Engineer: The target is the SOS cell division inhibitor from an unclassified Marinobacter, with this sequence: MPLTLEKLDDLNDELRQALVAENWSGFSDLNSLIQPAVEGVMTSLRAGEVSPEAVQERLETLQSLCLEAQGGAERTREEARAALKDIQRNQQATRAYHNVQGGPAG

The starting nanobody, numbered sequentially along its chain, is: QVQLVETGGGLVQAGGSLRLSCATSGFTDDILRMGWYRQAPGKERELVASISFMGRTNYADSVKGRFTISRDNAKNTISLEMNSLKPDDTAVYYCNIRLLGDSGGDNWGQGTQVTVSS

Predicted complex (target, then binder):
């Protein structure tokens, strides 16, 4: 197997593990490796060293991983947004209790 | 120019320990994977241990539980701690890094001899 295909397989494996762990920052760090890995495989394809089918299969895997990560990161952001609203509501309630305990100056 | 320099090889009795180190330099591309390979006389070079971009480790079955790979990103070094050595571990050990980008390809050190006597 040509080295460029091995590199893309290595990258897809890293992306898959980051996805399973819901490690969105790790996934984001890996994003910078995508362009050089794909360009390497395309170079091998143009040189006739790999089949179009082998390349297409790996690109479809990469696409699927990125799309799934996009959805997972969005869900995580929505959950944090909901939690923030709860915290803000409880902070307002806490201030109300504080105001009841405090007396007017007078 | 990419350079890899292995140290720590030598002669050791069976059951003993050695620590190999590999200093890497001469590149700006990201490292996709780092590893140690070995080649015994008359045999093909084989993977011993690797560590990925995200820090995941992989070991050959014959060394699991005895060898540990680690890296120090600040010093651009990788290490292989070898414990409970056996005569079958006798080989030349090579450091390897797999780079992306224009420096791409696999890069190999010169190798360090490990000899385990029974």
């Amino acid at each position: 197997m040509p080295l460029t295909l091995e590199k893309l397989d290595d990258l897809n494996d890293e992306l898959r593990q980051a996805l399973v762990a819901e490690n969105w920052s790790g996934f984001s760090d890996l994003n910078s490796l995508i362009q050089p890995a794909v360009e390497g495989v395309m170079t091998s394809l143009r040189a006739g060293e790999v089949s179009p089918e082998a390349v297409q299969e790996r690109l479809e895997t990469l696409q699927s991983l990125c799309l799934e990560a996009q959805g997972g990161a969005e869900r995580t952001r929505e959950e944090a947004r909901a939690a923030l609203k709860d915290i803000q509501r409880n902070q307002q309630a806490t201030r109300a209790y504080h105001n009841v305990q405090g007396g007017p100056a007078g | 120019q990419v350079q890899l320099v292995e140290t720590g090889g030598g002669l050791v009795q069976a059951g003993g320990s050695l620590r190999l180190s590999c200093a890497t330099s001469g590149f700006t591309d990201d490292i996709l994977r780092m590893g140690w390979y070995r080649q015994a006389p008359g045999k093909e070079r084989e993977l011993v241990a690797s560590i990925s971009f995200m820090g995941r480790t992989n070991y050959a079955d014959s060394v699991k539980g005895r060898f540990t790979i680690s890296r120090d990103n600040a010093k651009n070094t990788i290490s292989l701690e070898m414990n409970s050595l056996k005569p079958d571990d006798t080989a030349v050990y090579y450091c390897n890094i797999r780079l992306l980008g224009d420096s791409g390809g696999d890069n190999w050190g010169q190798g360090t001899q490990v000899t385990v006597s029974s």

Analyst: The structures and outcomes discussed here are unverified predictions from a model, not measurements.

Engineer: What does L100S do in the binder's CDR3?

Analyst: The modelled interaction gets much weaker. Leu100 rests against the target's Lys7, Leu33, Pro36 and Ala37, and with serine there is no reliable binding pose. A small polar side chain probably cannot cover this largely hydrophobic patch. The starting design remains the template for further swaps.

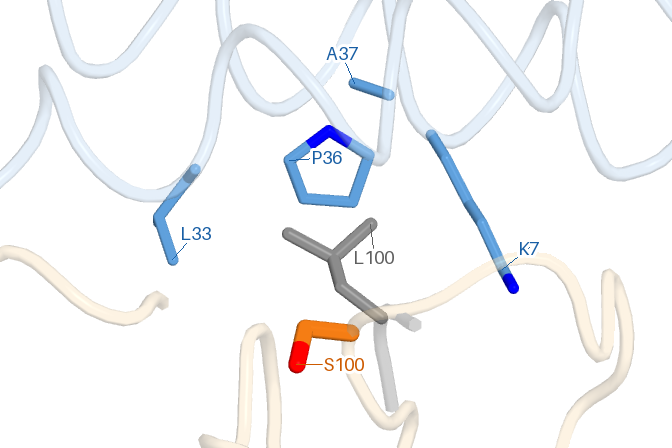
L100S on the template's pose near target Lys7, Leu33, Pro36 and Ala37, with the old side chain gray, the new one orange and target residues blue. Each close-up shows one of several predicted models, with close polar atoms joined by dashes; the text counts only contacts that most of the models share.

Engineer: And G101S, next door?

Analyst: Predicted binding is essentially unchanged. Gly101 only grazes the target's Pro36, and serine makes no consistent contact. The binder's Asp102 gains a backbone hydrogen bond with target Lys7, to no evident benefit, so the template keeps glycine.

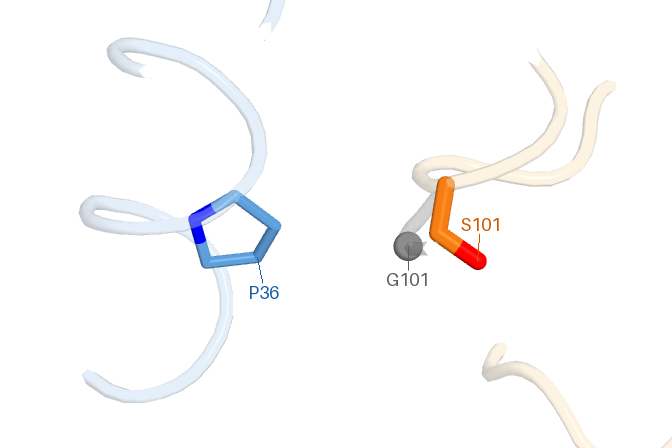
G101S beside the target's Pro36.

Engineer: How about D106V, further along CDR3?

Analyst: That variant is a far poorer predicted binder. Asp106 lies against the target's Leu3, which might seem to suit valine, yet the model no longer places the binder with confidence. That contact doesn't explain the loss, though aspartate may help shape the loop.

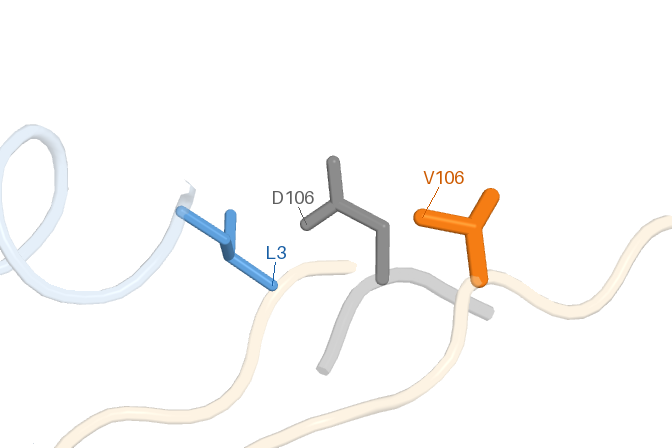
D106V beside the target's Leu3.

Engineer: What happens with M54Y in CDR2?

Analyst: The modelled interaction weakens sharply. Met54 sits against the target's Glu14, Gly26 and Leu30, with a backbone hydrogen bond to Glu14. Tyrosine yields no dependable pose, perhaps because its rigid ring is too large for that space.

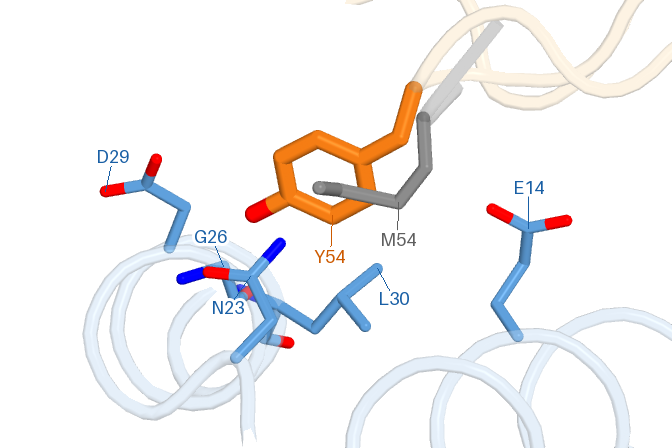
M54Y on the template's pose, with target Glu14, Gly26 and Leu30.

Engineer: And M54I at the same position?

Analyst: This is a better predicted binder, and it becomes the template. Isoleucine keeps the packing against target Gly26 and Leu30 but gives up both contacts with Glu14, while the binder's Asp106 leaves target Leu3. Lost contacts don't explain a gain, but a compact, less flexible hydrophobic side chain may fit more easily where the target's glycine leaves a hollow.

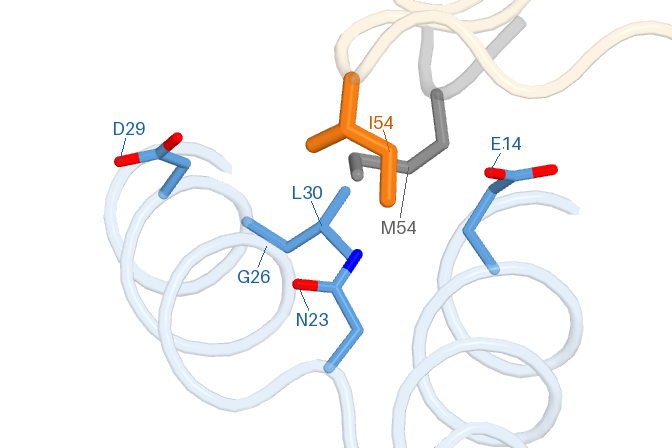
M54I with the target's Glu14, Gly26 and Leu30.

Engineer: Back in CDR3, what about S103G?

Analyst: The modelled interaction becomes far weaker, and serine stays. Ser103 has no persistent contact with the target, yet the glycine variant lacks a credible pose. Any cause is presumably indirect, perhaps a change in the shapes this loop prefers.

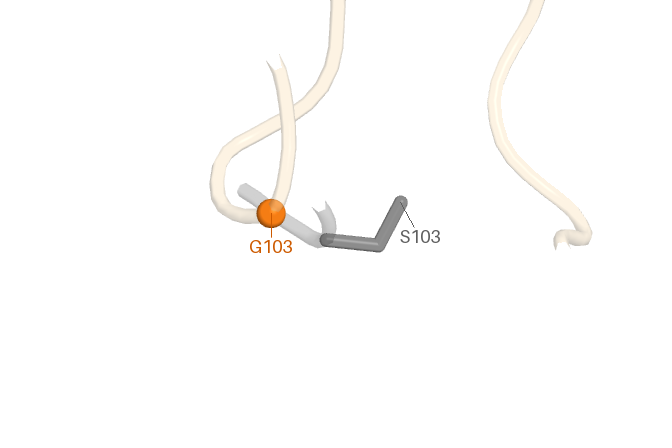
S103G, with no target residue near enough to draw.

Engineer: What comes of G105M?

Analyst: It gives a much poorer predicted binder. Gly105 just brushes the target's Leu3 and Lys7, and with methionine no convincing complex forms. Such light contacts offer little explanation, although a hydrophobic side chain may be unsuited to this stretch of loop.

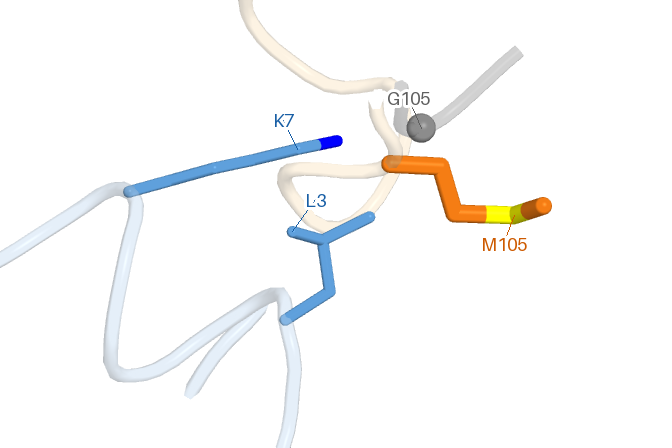
G105M on the template's pose, near target Leu3 and Lys7.

Engineer: How does L32D+S52R fare, in CDR1 and CDR2?

Analyst: Predicted binding falls steeply, and the pose becomes uncertain. In the template, Leu32 packs against target Lys7 and Asp10, while Ser52 touches and hydrogen-bonds to target Glu14. Aspartate could be repelled by Asp10, and arginine could crowd Glu14, but this variant cannot separate the two effects.

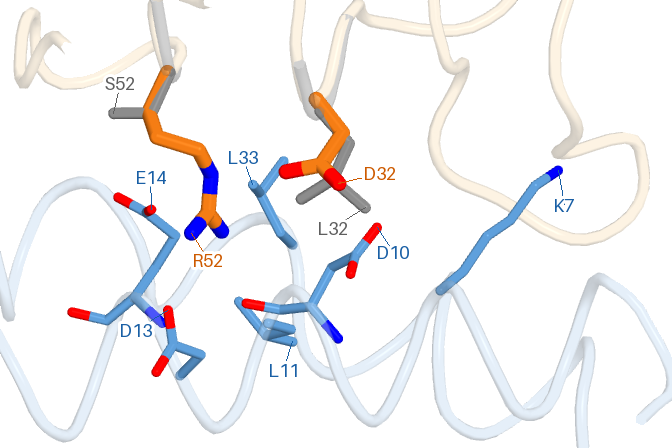
L32D+S52R on the template's pose, with target Lys7, Asp10 and Glu14.

Engineer: And G104D+G105R in CDR3?

Analyst: The modelled interaction gets stronger, so both swaps enter the template. Gly104 has no steady partner, and Asp104 lands near the target's Glu49, a like charge. Arg105 only skims target Leu3 and Lys7, as glycine does, while the binder's Asp106 regains its packing on Leu3. These contacts hardly account for the gain. Replacing two glycines may steady the loop, but neither swap can be credited alone.

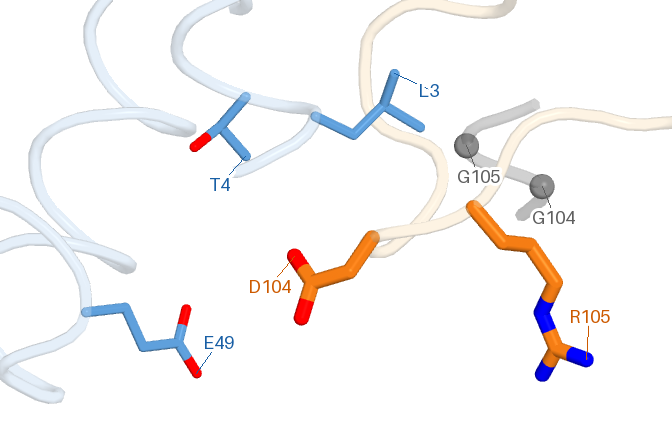
G104D+G105R with the old binder overlaid on the new pose, near target Leu3, Thr4 and Glu49.

Engineer: What does S103G do on this template?

Analyst: Here it makes a better predicted binder and is carried forward. Residue 103 has a backbone hydrogen bond with target Lys7 as either serine or glycine, but its neighbours change. The binder's Asp102 gains a salt bridge to Lys7, and Asp104 packs against target Leu3 and hydrogen-bonds to its backbone, although Arg98 stops packing on Lys7. With positions 104 and 105 no longer glycine, flexibility at 103 may let the loop settle. The same swap can have opposite effects in different surroundings.

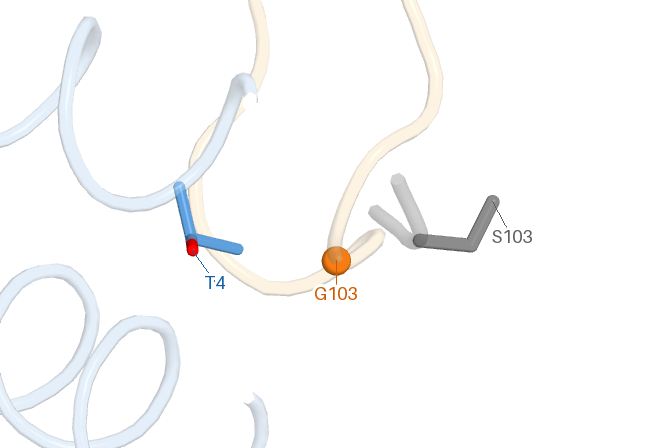
S103G near the target's Thr4.

Engineer: What about L32A in CDR1?

Analyst: The modelled interaction is much weaker. Leu32 now lies against the target's Lys7, Asp10 and Leu11, and alanine leaves no trustworthy pose. A methyl group is probably too short to fill that space.

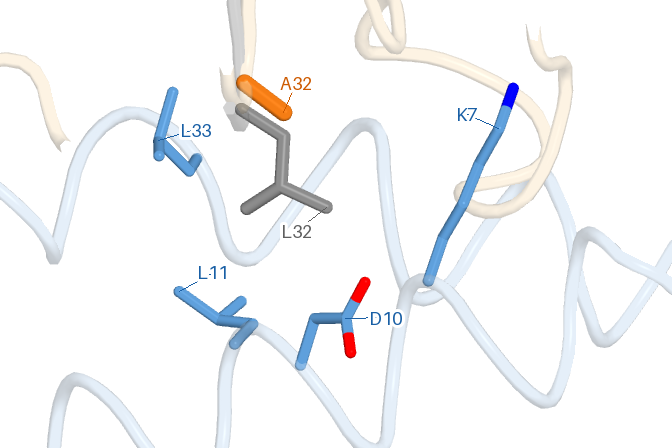
L32A on the template's pose, with target Lys7, Asp10 and Leu11.

Engineer: And R98A+L99Q in CDR3?

Analyst: The pair makes a poorer predicted binder and is not kept. Arg98 forms salt bridges with target Glu6 and Asp10, whereas alanine has no lasting contact. Gln99 preserves leucine's backbone hydrogen bond with target Lys7, but the binder's Asp102 loses its bridge to that lysine. The missing charge pairs are a plausible cause, though neither swap is seen on its own.

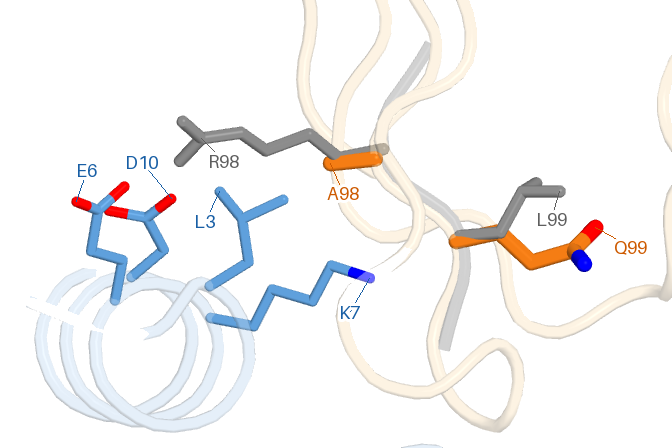
R98A+L99Q with the target's Leu3, Glu6, Lys7 and Asp10.

Engineer: What follows from D102K in the same loop?

Analyst: Predicted binding drops a long way, with no well-defined pose. Asp102 pairs with the target's Lys7, so lysine removes a salt bridge and may add repulsion between positive charges.

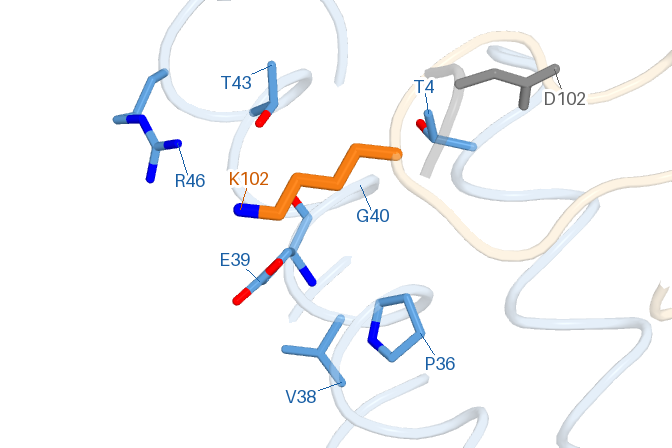
D102K on the template's pose, near target Thr4, Pro36, Glu39 and Arg46.

Engineer: How does S52R do by itself?

Analyst: It is a far poorer predicted binder. Ser52's hydrogen bond to target Glu14 gives way to an uncertain pose. Arginine could in principle pair with glutamate, but the site seems to need a short polar group. This swap might alone explain the earlier L32D+S52R result, though the template differs.

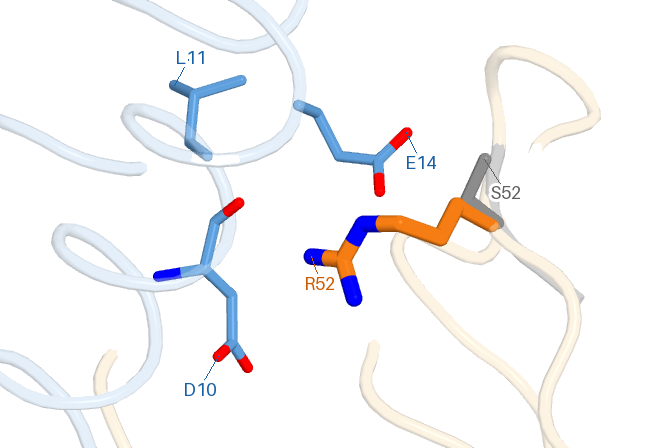
S52R on the template's pose, with target Asp10, Leu11 and Glu14.

Engineer: And D102Q?

Analyst: The modelled interaction again gets much weaker, without a reliable pose. Neutral glutamine cannot replace the salt bridge to target Lys7. Together with D102K, this suggests that the negative charge itself matters, so the template keeps Asp102.

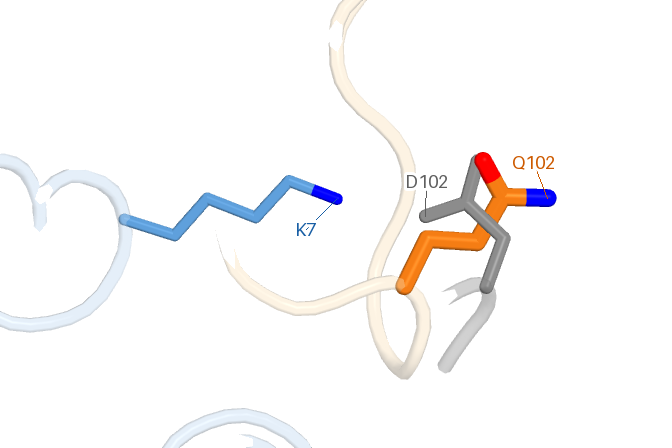
D102Q on the template's pose, beside target Lys7.

Engineer: What does F53M do in CDR2?

Analyst: It leaves predicted binding about level. Methionine covers the same target residues as phenylalanine, Asp29, Leu30 and Leu33, and the binder's Arg98 resumes packing against target Lys7. Hydrophobic bulk appears sufficient here without an aromatic ring. The template retains Phe53.

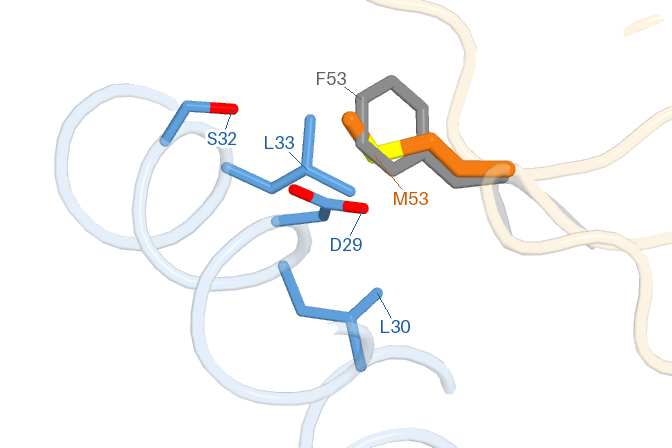
F53M with the target's Asp29, Leu30 and Leu33.

Engineer: How about L32F?

Analyst: The modelled interaction holds roughly steady, and leucine stays. Phenylalanine keeps target Asp10 and Leu11, leaves Lys7, and reaches Glu14 and Leu33. Elsewhere on the binder, Arg98 picks up Lys7 and Leu100 trades Pro36 for Leu11, while Asp30 and Ser52 lose their packing on Leu33 and Glu14 respectively. The gains and losses seem to cancel.

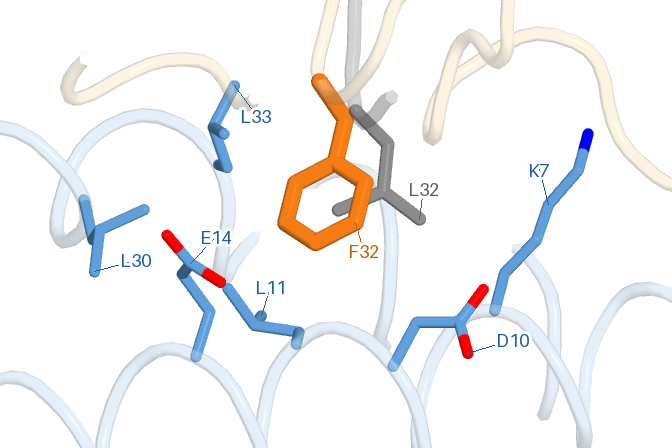
L32F with the target's Lys7, Asp10, Leu11, Glu14 and Leu33.

Engineer: And S52A?

Analyst: Predicted binding is far weaker, and the model cannot settle on a pose. Alanine is close to serine in size but lacks its hydroxyl, which points to the hydrogen bond with target Glu14 as the important feature.

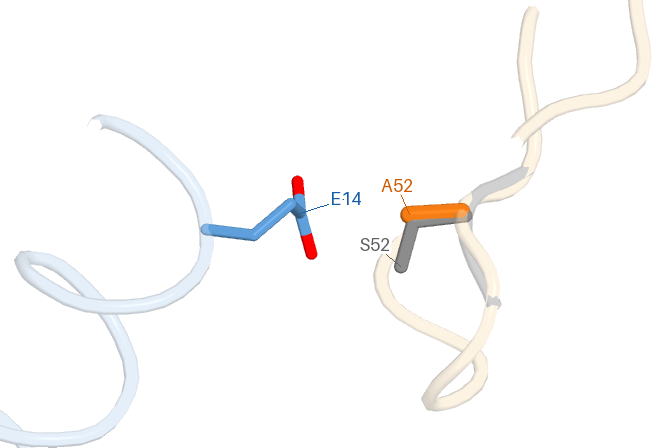
S52A on the template's pose, beside target Glu14.

Engineer: Which design comes out best overall?

Analyst: The template carrying M54I+S103G+G104D+G105R is a far better predicted binder than the start, although confidence in its interface is only moderate. Its sequence is: QVQLVETGGGLVQAGGSLRLSCATSGFTDDILRMGWYRQAPGKERELVASISFIGRTNYADSVKGRFTISRDNAKNTISLEMNSLKPDDTAVYYCNIRLLGDGDRDNWGQGTQVTVSS

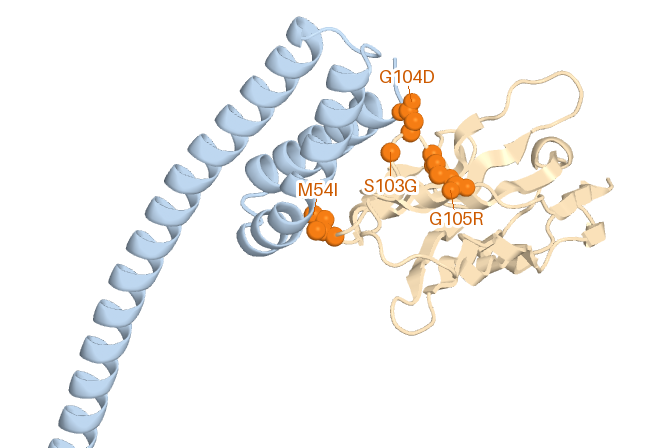
The whole final complex, with the target pale blue, the binder pale orange and side chains that differ from the start as orange spheres.

Engineer: So what does this target want from a binder?

Analyst: The predictions favor hydrophobic cover for its helices, with matched charges alongside. On the binder, that means leucine at 100 against target Leu33, Pro36 and Ala37, leucine or phenylalanine at 32 against Leu11, phenylalanine or methionine at 53 against Leu30 and Leu33, and compact isoleucine at 54 over Gly26 and Leu30.

The target's Glu6, Asp10, Asp13 and Glu14 pair with the binder's Arg33, Arg56 and Arg98, though none of these arginines is varied alone. Target Glu14 also favors the small hydroxyl of binder Ser52, and target Lys7 favors the negative charge of binder Asp102. Near the target's N-terminus, the preferred CDR3 has Asp104, Arg105 and Asp106, with Gly103 helping only once the swaps at 104 and 105 are present.

The predictions argue against small side chains at binder positions 32 and 100, tyrosine at 54, arginine or alanine at 52, loss of the acid at 102, the combination R98A+L99Q, and the hydrophobic swaps G105M and D106V.